# Editing a minibinder against the DNA repair protein RadC

An isoleucine on a helix of RadC stands out at this site, with side chains from both helices of a 63-residue minibinder gathered around it. The target comes from the Terrabacteria group, and its sequence may cover just one domain. All structures and outcomes here are computed predictions, untested at the bench.

Target sequence: MKIKEIPKSERPREKLIKRGADSLSSSELLAIILGEGVKNINANELAFVLLKEVRSLKNFVNLNYQELTKIKGIGPVKATKILAAVELGKRIFLTEEKDNVKLINAKDIYNYSKSFFYGLKQECFYCIYLDSKKGVLSSKLLFKGTMTKSNVHPREIFKEAYKVNASYIICLHNHPSGSVNPSPKDIEFTNYLIELGRIHGVLIYDHLIVSESKYFSFLENNLLD

Starting binder: SDYERYRRARRRFERARRRAKRAFEDYFLGPEDDPDLKRRAERALQEYRRRLRELDRAERALQ

Predicted starting complex, target first:
């Protein structure tokens, strides 16, 4: 009896080469990662067993080595392959930049950033760093928690600007109350950042105070010198 | 002349800006919370502010 039970064109590796990775099911992708099957279970069948035990694809992010090796057919080699693939995928997703995004006005900035603040119960301060053409270079959470007495340090804001070679900085934060009105401290801090930006040639393009439904733009309200 | 005063104020301002930029670069890129670097940056900022005010006055005198 021949061992070739799966047509060559239907084998996950061959299908990937010929039709691309997006043509494969999650089970087929797992079969490639698993490599070879075990006694009386081919890699495709083992991938189905794995998916059944995990119950949903999203549960893979919470698996550890010990849990995986309890699954019949998943030894140390296969478990480490799965864990490495999950971690690499997580890092790729977390480091993915939205290429070609340009932020020209406050509405664009708000729409780009409003998801940063969904569900937050405390103040968070973010910066978006732009190149000379207003393209997004990166964004960074600089502070999480109650904003009092300069909890956000200009050193950390400008250190990142140097790291990514930014031309512009956009500042953003929320208020737990949902109010978007700037406090006197917000205004004073923003003016200080503007001054430092002028010294360094890295300009504060805008400062937004955001909520789930609205924003306040310092630029729109003539609070940038 | 008012224009010569303006040109002198501009040069002093640009020198102060460059010095402040360097002092803040040293502070931002140096050891975390170095008090000497912080103090030098703060002094350079005060000089920058002073020279900016002088430049503003000189510019208004040309108007």

That isoleucine is target I199, contacted by binder R17, A20 and Y48. Along binder helix 1, K21 meets target H200, F24 meets L196, E25 meets Y162, and F28 lies against R155, F158 and H200. On helix 2, binder L45 and R49 face target E195.

Each variant is built on the template, meaning the best design so far, and compared with it. Edits always refer to binder residues.

## K21H

K21H is predicted to be damaging. The helix 1 lysine rests against target H200, and with histidine the binder has no reliable placement. A short, rigid ring may be a poor substitute for lysine's flexible reach.

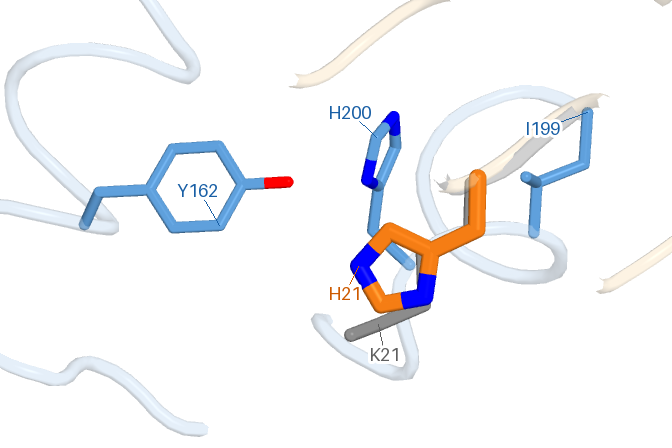
K21H, with the old side chain gray, the new one orange, and target Y162, I199 and H200 blue. Each close-up shows one of several predicted models, with close polar atoms joined by dashes; the text follows the consensus of the predictions, so the two can differ.

## A20W+K21I

Together, A20W+K21I are predicted to be severely damaging. In the template, A20 touches target I199 and K21 touches H200, while the variant's pose is uncertain. Tryptophan could crowd a space that suits alanine, or branched isoleucine could fit badly, but their effects can't be separated.

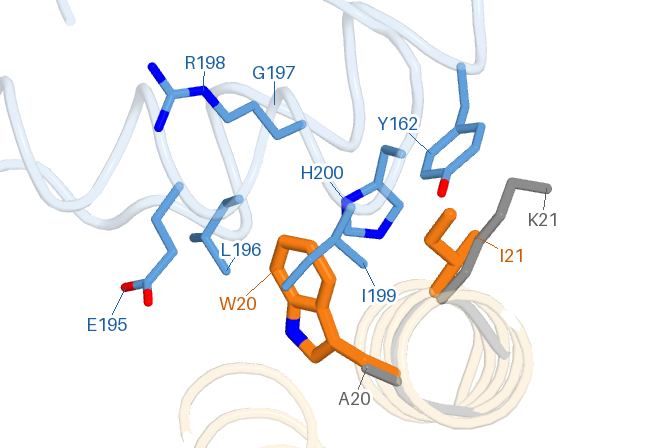
A20W+K21I overlaid on the template's pose, near target Y162, L196, I199 and H200.

## K21Q+F28M

The prediction for K21Q+F28M is also strongly damaging. Both original residues contact target H200, and F28 extends to R155 and F158. Losing the charge, the aromatic ring or both may matter, but there is no dependable model of the new contacts.

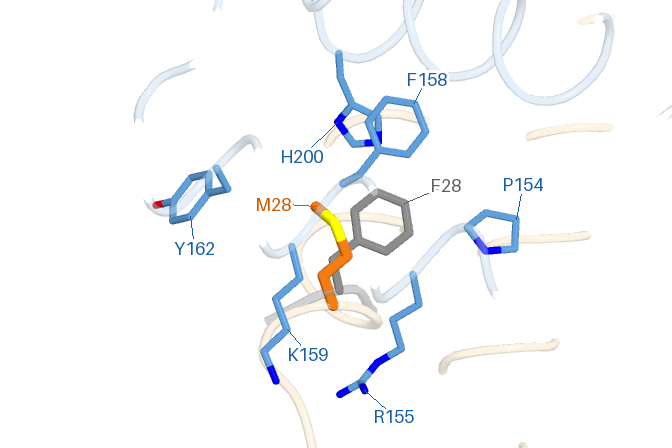
F28M among target R155, F158, K159, Y162 and H200.

## F24H

F24H comes out as damaging in the prediction. This helix 1 phenylalanine lies against target L196, and the histidine variant cannot be placed with confidence. A smaller, more polar ring is plausibly a poorer partner for leucine.

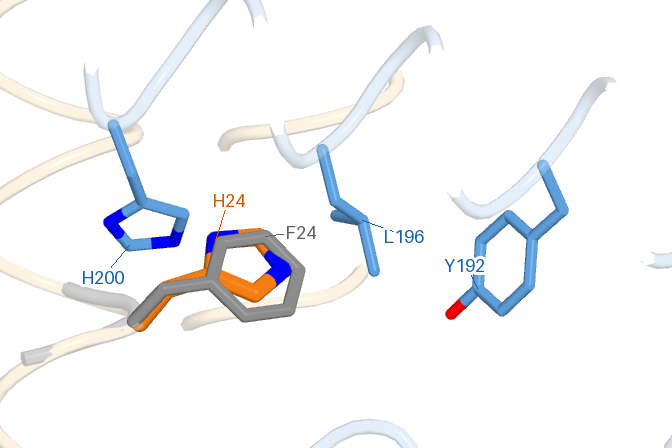
F24H beside target Y192, L196 and H200.

## K21R+P31G

K21R+P31G is predicted to be tolerated, with essentially no change. Arginine keeps the contact with target H200, which fits with its being long and positively charged like lysine. In the binder loop, P31 only grazes target R155, and glycine just brushes R155 and K159. Neither edit is carried forward.

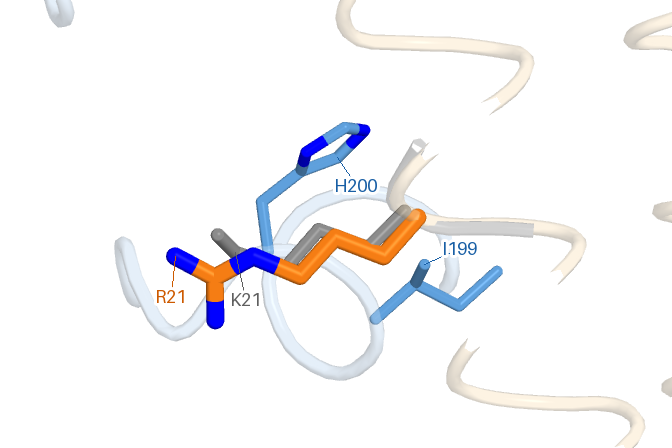
K21R beside target I199 and H200.

## E25K

E25K is predicted to be highly advantageous, and it becomes the template. Lysine lies against target Y162 as the glutamate did, and binder L29 gains a contact with target K159.

Lysine's longer hydrocarbon stretch and positive tip may suit an aromatic ring better than a carboxylate does. That is an inference, since the contacts change little for so large a gain. Simple charge matching wouldn't suggest this edit, because target R155 and K159, on the same patch, are positive too.

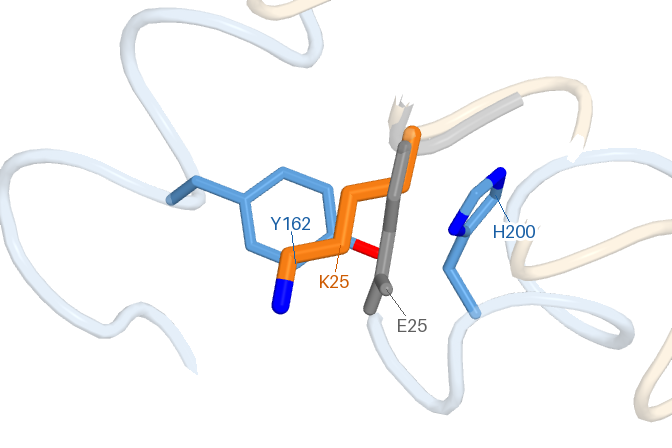
E25K beside target Y162 and H200.

## F24L

On the E25K template, F24L is predicted to be very damaging. Leucine still meets target L196 and also reaches I199. Elsewhere, though, binder Y27 stops resting against target R155, and binder L45 loses the contact with target Y192 that it has in this template. The phenyl ring may set how both helices sit, a job that hydrophobicity alone doesn't seem to cover.

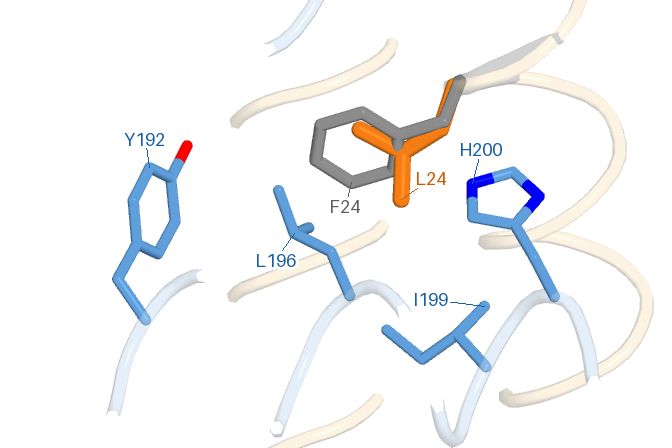
F24L with target Y192, L196, I199 and H200.

## K21H+F24W

The pair K21H+F24W is predicted to be damaging. H21 keeps target H200, adds I199 and hydrogen bonds to Y162, while W24 stays on L196. Binder F28 picks up target P154, but binder L45 leaves Y192.

The added contacts don't translate into a better design. The larger ring may shift helix 2, although K21H was unfavorable by itself on the starting binder, so tryptophan can't be singled out.

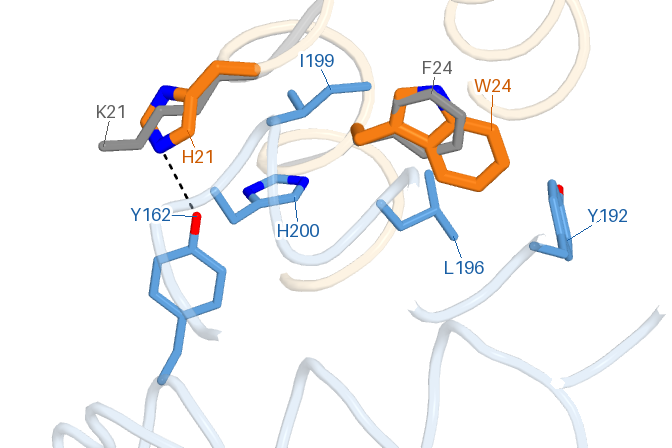
K21H+F24W with target Y162, Y192, L196, I199 and H200.

## R17P+A20L

R17P+A20L is heavily damaging by prediction. R17 leans on target I199 and hydrogen bonds to its backbone, A20 touches the same residue, and the variant has no trustworthy pose. Proline may disrupt helix 1, and leucine may be too bulky for alanine's place. Either could account for the result.

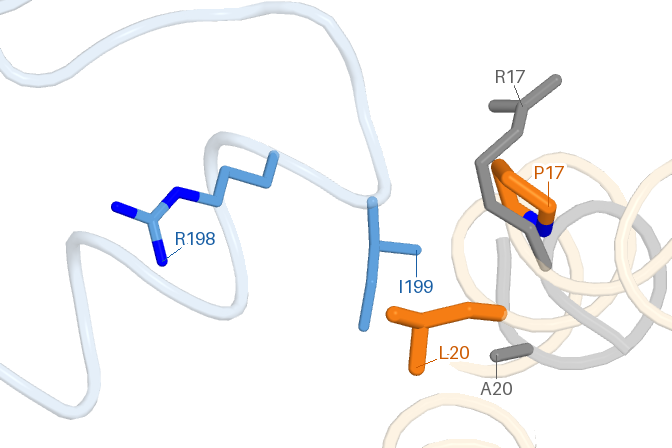
R17P+A20L overlaid on the template's pose, beside target R198 and I199.

## Y48L

On helix 2, Y48L is predicted to be severely damaging. Leucine retains tyrosine's contact with target I199, while binder K21 gains I199 and binder F28 gains Y162. These contacts don't explain the loss. Perhaps the broad ring covers the isoleucine, or braces the binder's helices, in a way leucine cannot.

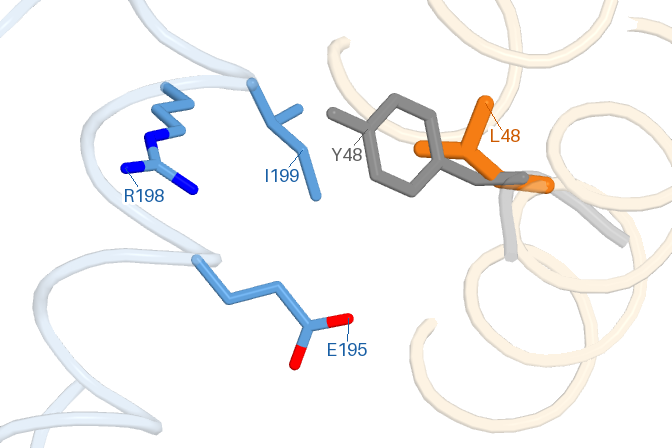
Y48L near target E195, R198 and I199.

## K21T+R49L

Combining K21T+R49L gives a strongly damaging prediction. In the template, K21 contacts target H200, and R49 lies along E195 and forms a salt bridge with it. Leucine cannot make that bridge, and threonine is short and less comfortable in a helix. With the variant's placement unresolved, both remain possible causes.

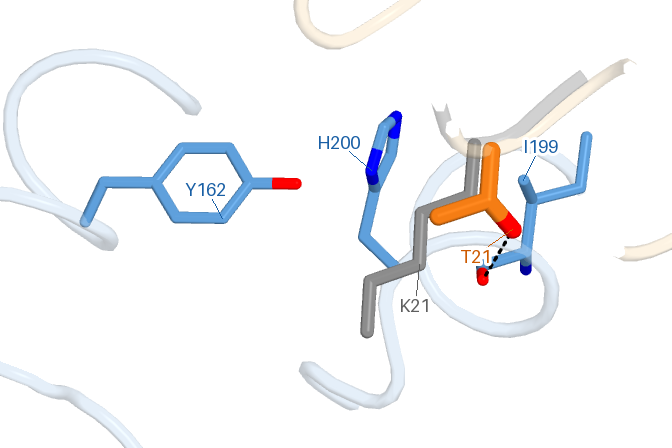
K21T near target Y162, I199 and H200.

## L45V

L45V is predicted to be very damaging. Leucine on helix 2 sits against target Y192 and E195, whereas valine only skims E195, L196 and I199. Binder L29 also loses target K159, though F28 gains P154. Valine probably lacks the reach to fill this spot, and its branching near the backbone is less suited to a helix.

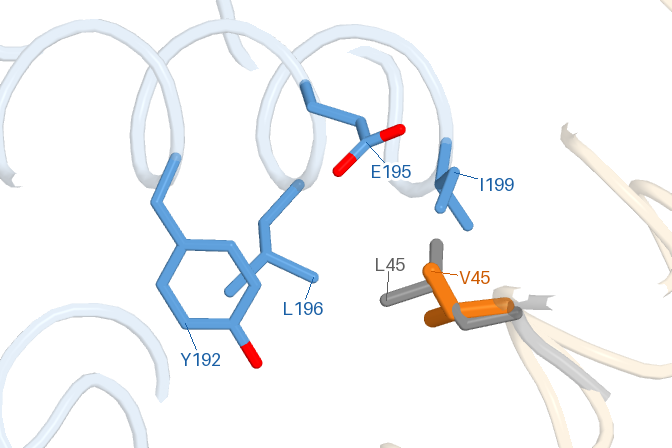
L45V with target Y192, E195, L196 and I199.

## L45K

At the same position, L45K is likewise predicted to be highly damaging. Leucine's contacts with target Y192 and E195 give way to an uncertain pose. Lysine might look like a partner for E195, but this result and the valine one suggest that the spot needs nonpolar bulk of leucine's shape.

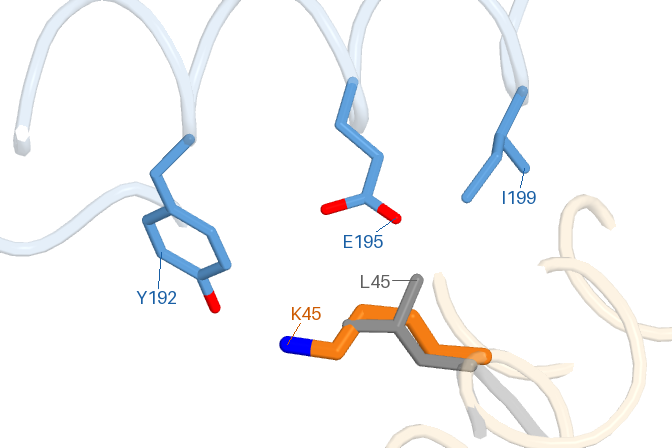
L45K with target Y192, E195 and I199.

## F24R

For F24R, the predicted effect is severely damaging. The ring that rests on target L196 is gone, and no convincing binding pose emerges. Burying a charge against leucine is likely to be costly. Neither nonaromatic replacement here does as well as the variant containing tryptophan.

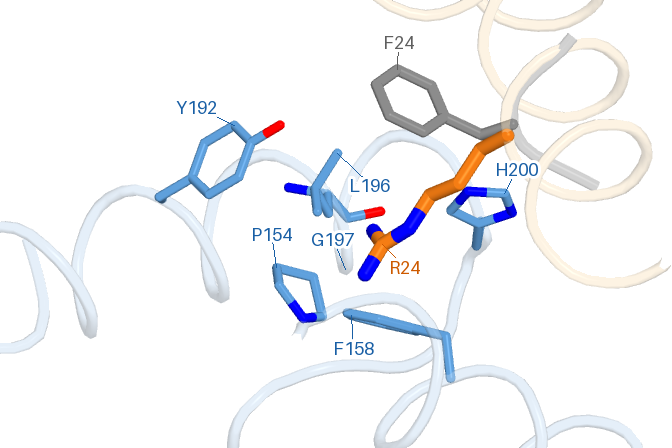
F24R overlaid on the template's pose, among target F158, Y192, L196 and H200.

## R17K+F28V

R17K+F28V is predicted to be advantageous, and both edits join E25K in the template. K17 gives up arginine's contact and hydrogen bond with target I199, and only brushes R198. V28 keeps target R155 and F158, trades H200 for K159 and Y162, and adds a backbone hydrogen bond to R155.

Nearby, binder F24 takes over target H200 and binder K21 gains I199, while L29 loses target K159 and L45 loses Y192. The smaller valine may let helix 1 settle more snugly, but neither edit is tested alone, so the credit belongs to the pair.

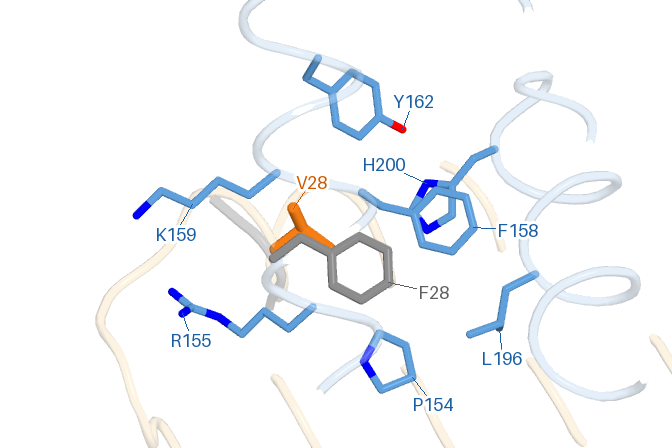
F28V among target R155, F158, K159, Y162 and H200.

## K21Q+R49Y

Against the updated template, K21Q+R49Y is predicted to be strongly damaging. K21 now spans target I199 and H200, and R49 still pairs with E195. The edits remove both positive charges, and the binder can no longer be placed reliably. Losing the salt bridge is a reasonable suspect, but both R49 replacements come with an edit at K21.

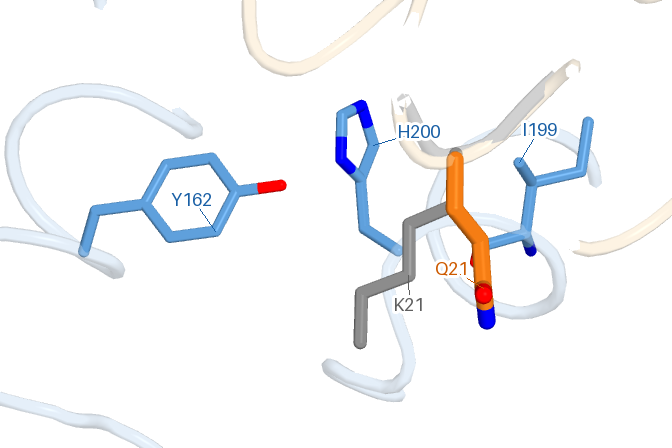
K21Q beside target Y162, I199 and H200.

## K25W

K25W is predicted to be very damaging. Lysine lies against target Y162, and tryptophan yields no credible pose in which to check for ring stacking. Since lysine outperforms both glutamate and tryptophan, a slender, positive side chain seems to suit this position.

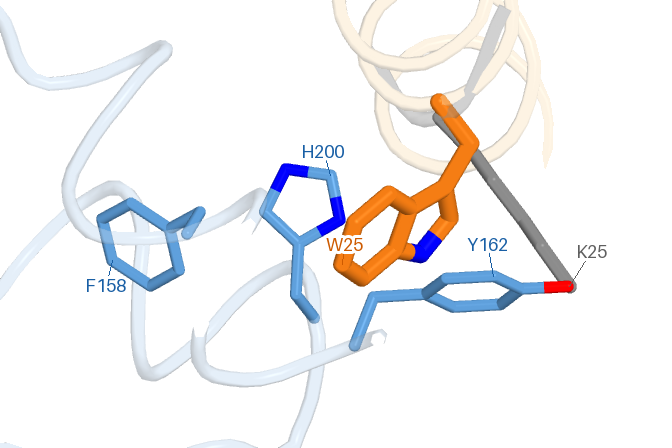
K25W beside target F158, Y162 and H200.

## The resulting design and what RadC favors

The best design overall carries R17K+E25K+F28V. It is predicted to be far better than the starting binder, and its interface is modelled with confidence.

Final binder: SDYERYRRARRRFERAKRRAKRAFKDYVLGPEDDPDLKRRAERALQEYRRRLRELDRAERALQ

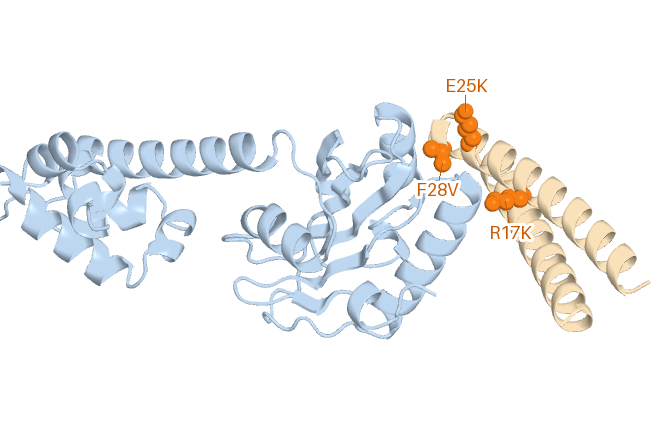
The whole final complex, with the target pale blue, the binder pale orange, and the side chains changed by R17K+E25K+F28V as orange spheres.

The predictions favor a binder that covers target L196, I199 and H200 with well-fitted side chains: phenylalanine at 24, tyrosine at 48, and a long, positive residue at 21. Small alanine at 20 looks sensible too, though larger residues appear only in paired edits.

At the other patch, they favor lysine at 25 against target Y162, which binder L29 also touches. Valine at 28, introduced together with lysine at 17, fits among target R155, F158, K159 and Y162, while binder Y27, V28 and G30 make backbone hydrogen bonds to R155. On helix 2, leucine at 45 is preferred, and arginine at 49 is probably worth keeping for its salt bridge to target E195.

The predictions argue against polar or charged residues at 24, swapping the rings at 24 or 48 for leucine, shortening or charging 45, and glutamate or tryptophan at 25. Proline within helix 1 is a likely hazard as well. Across these variants, side-chain shape and chemistry appear to be better guides than added contacts.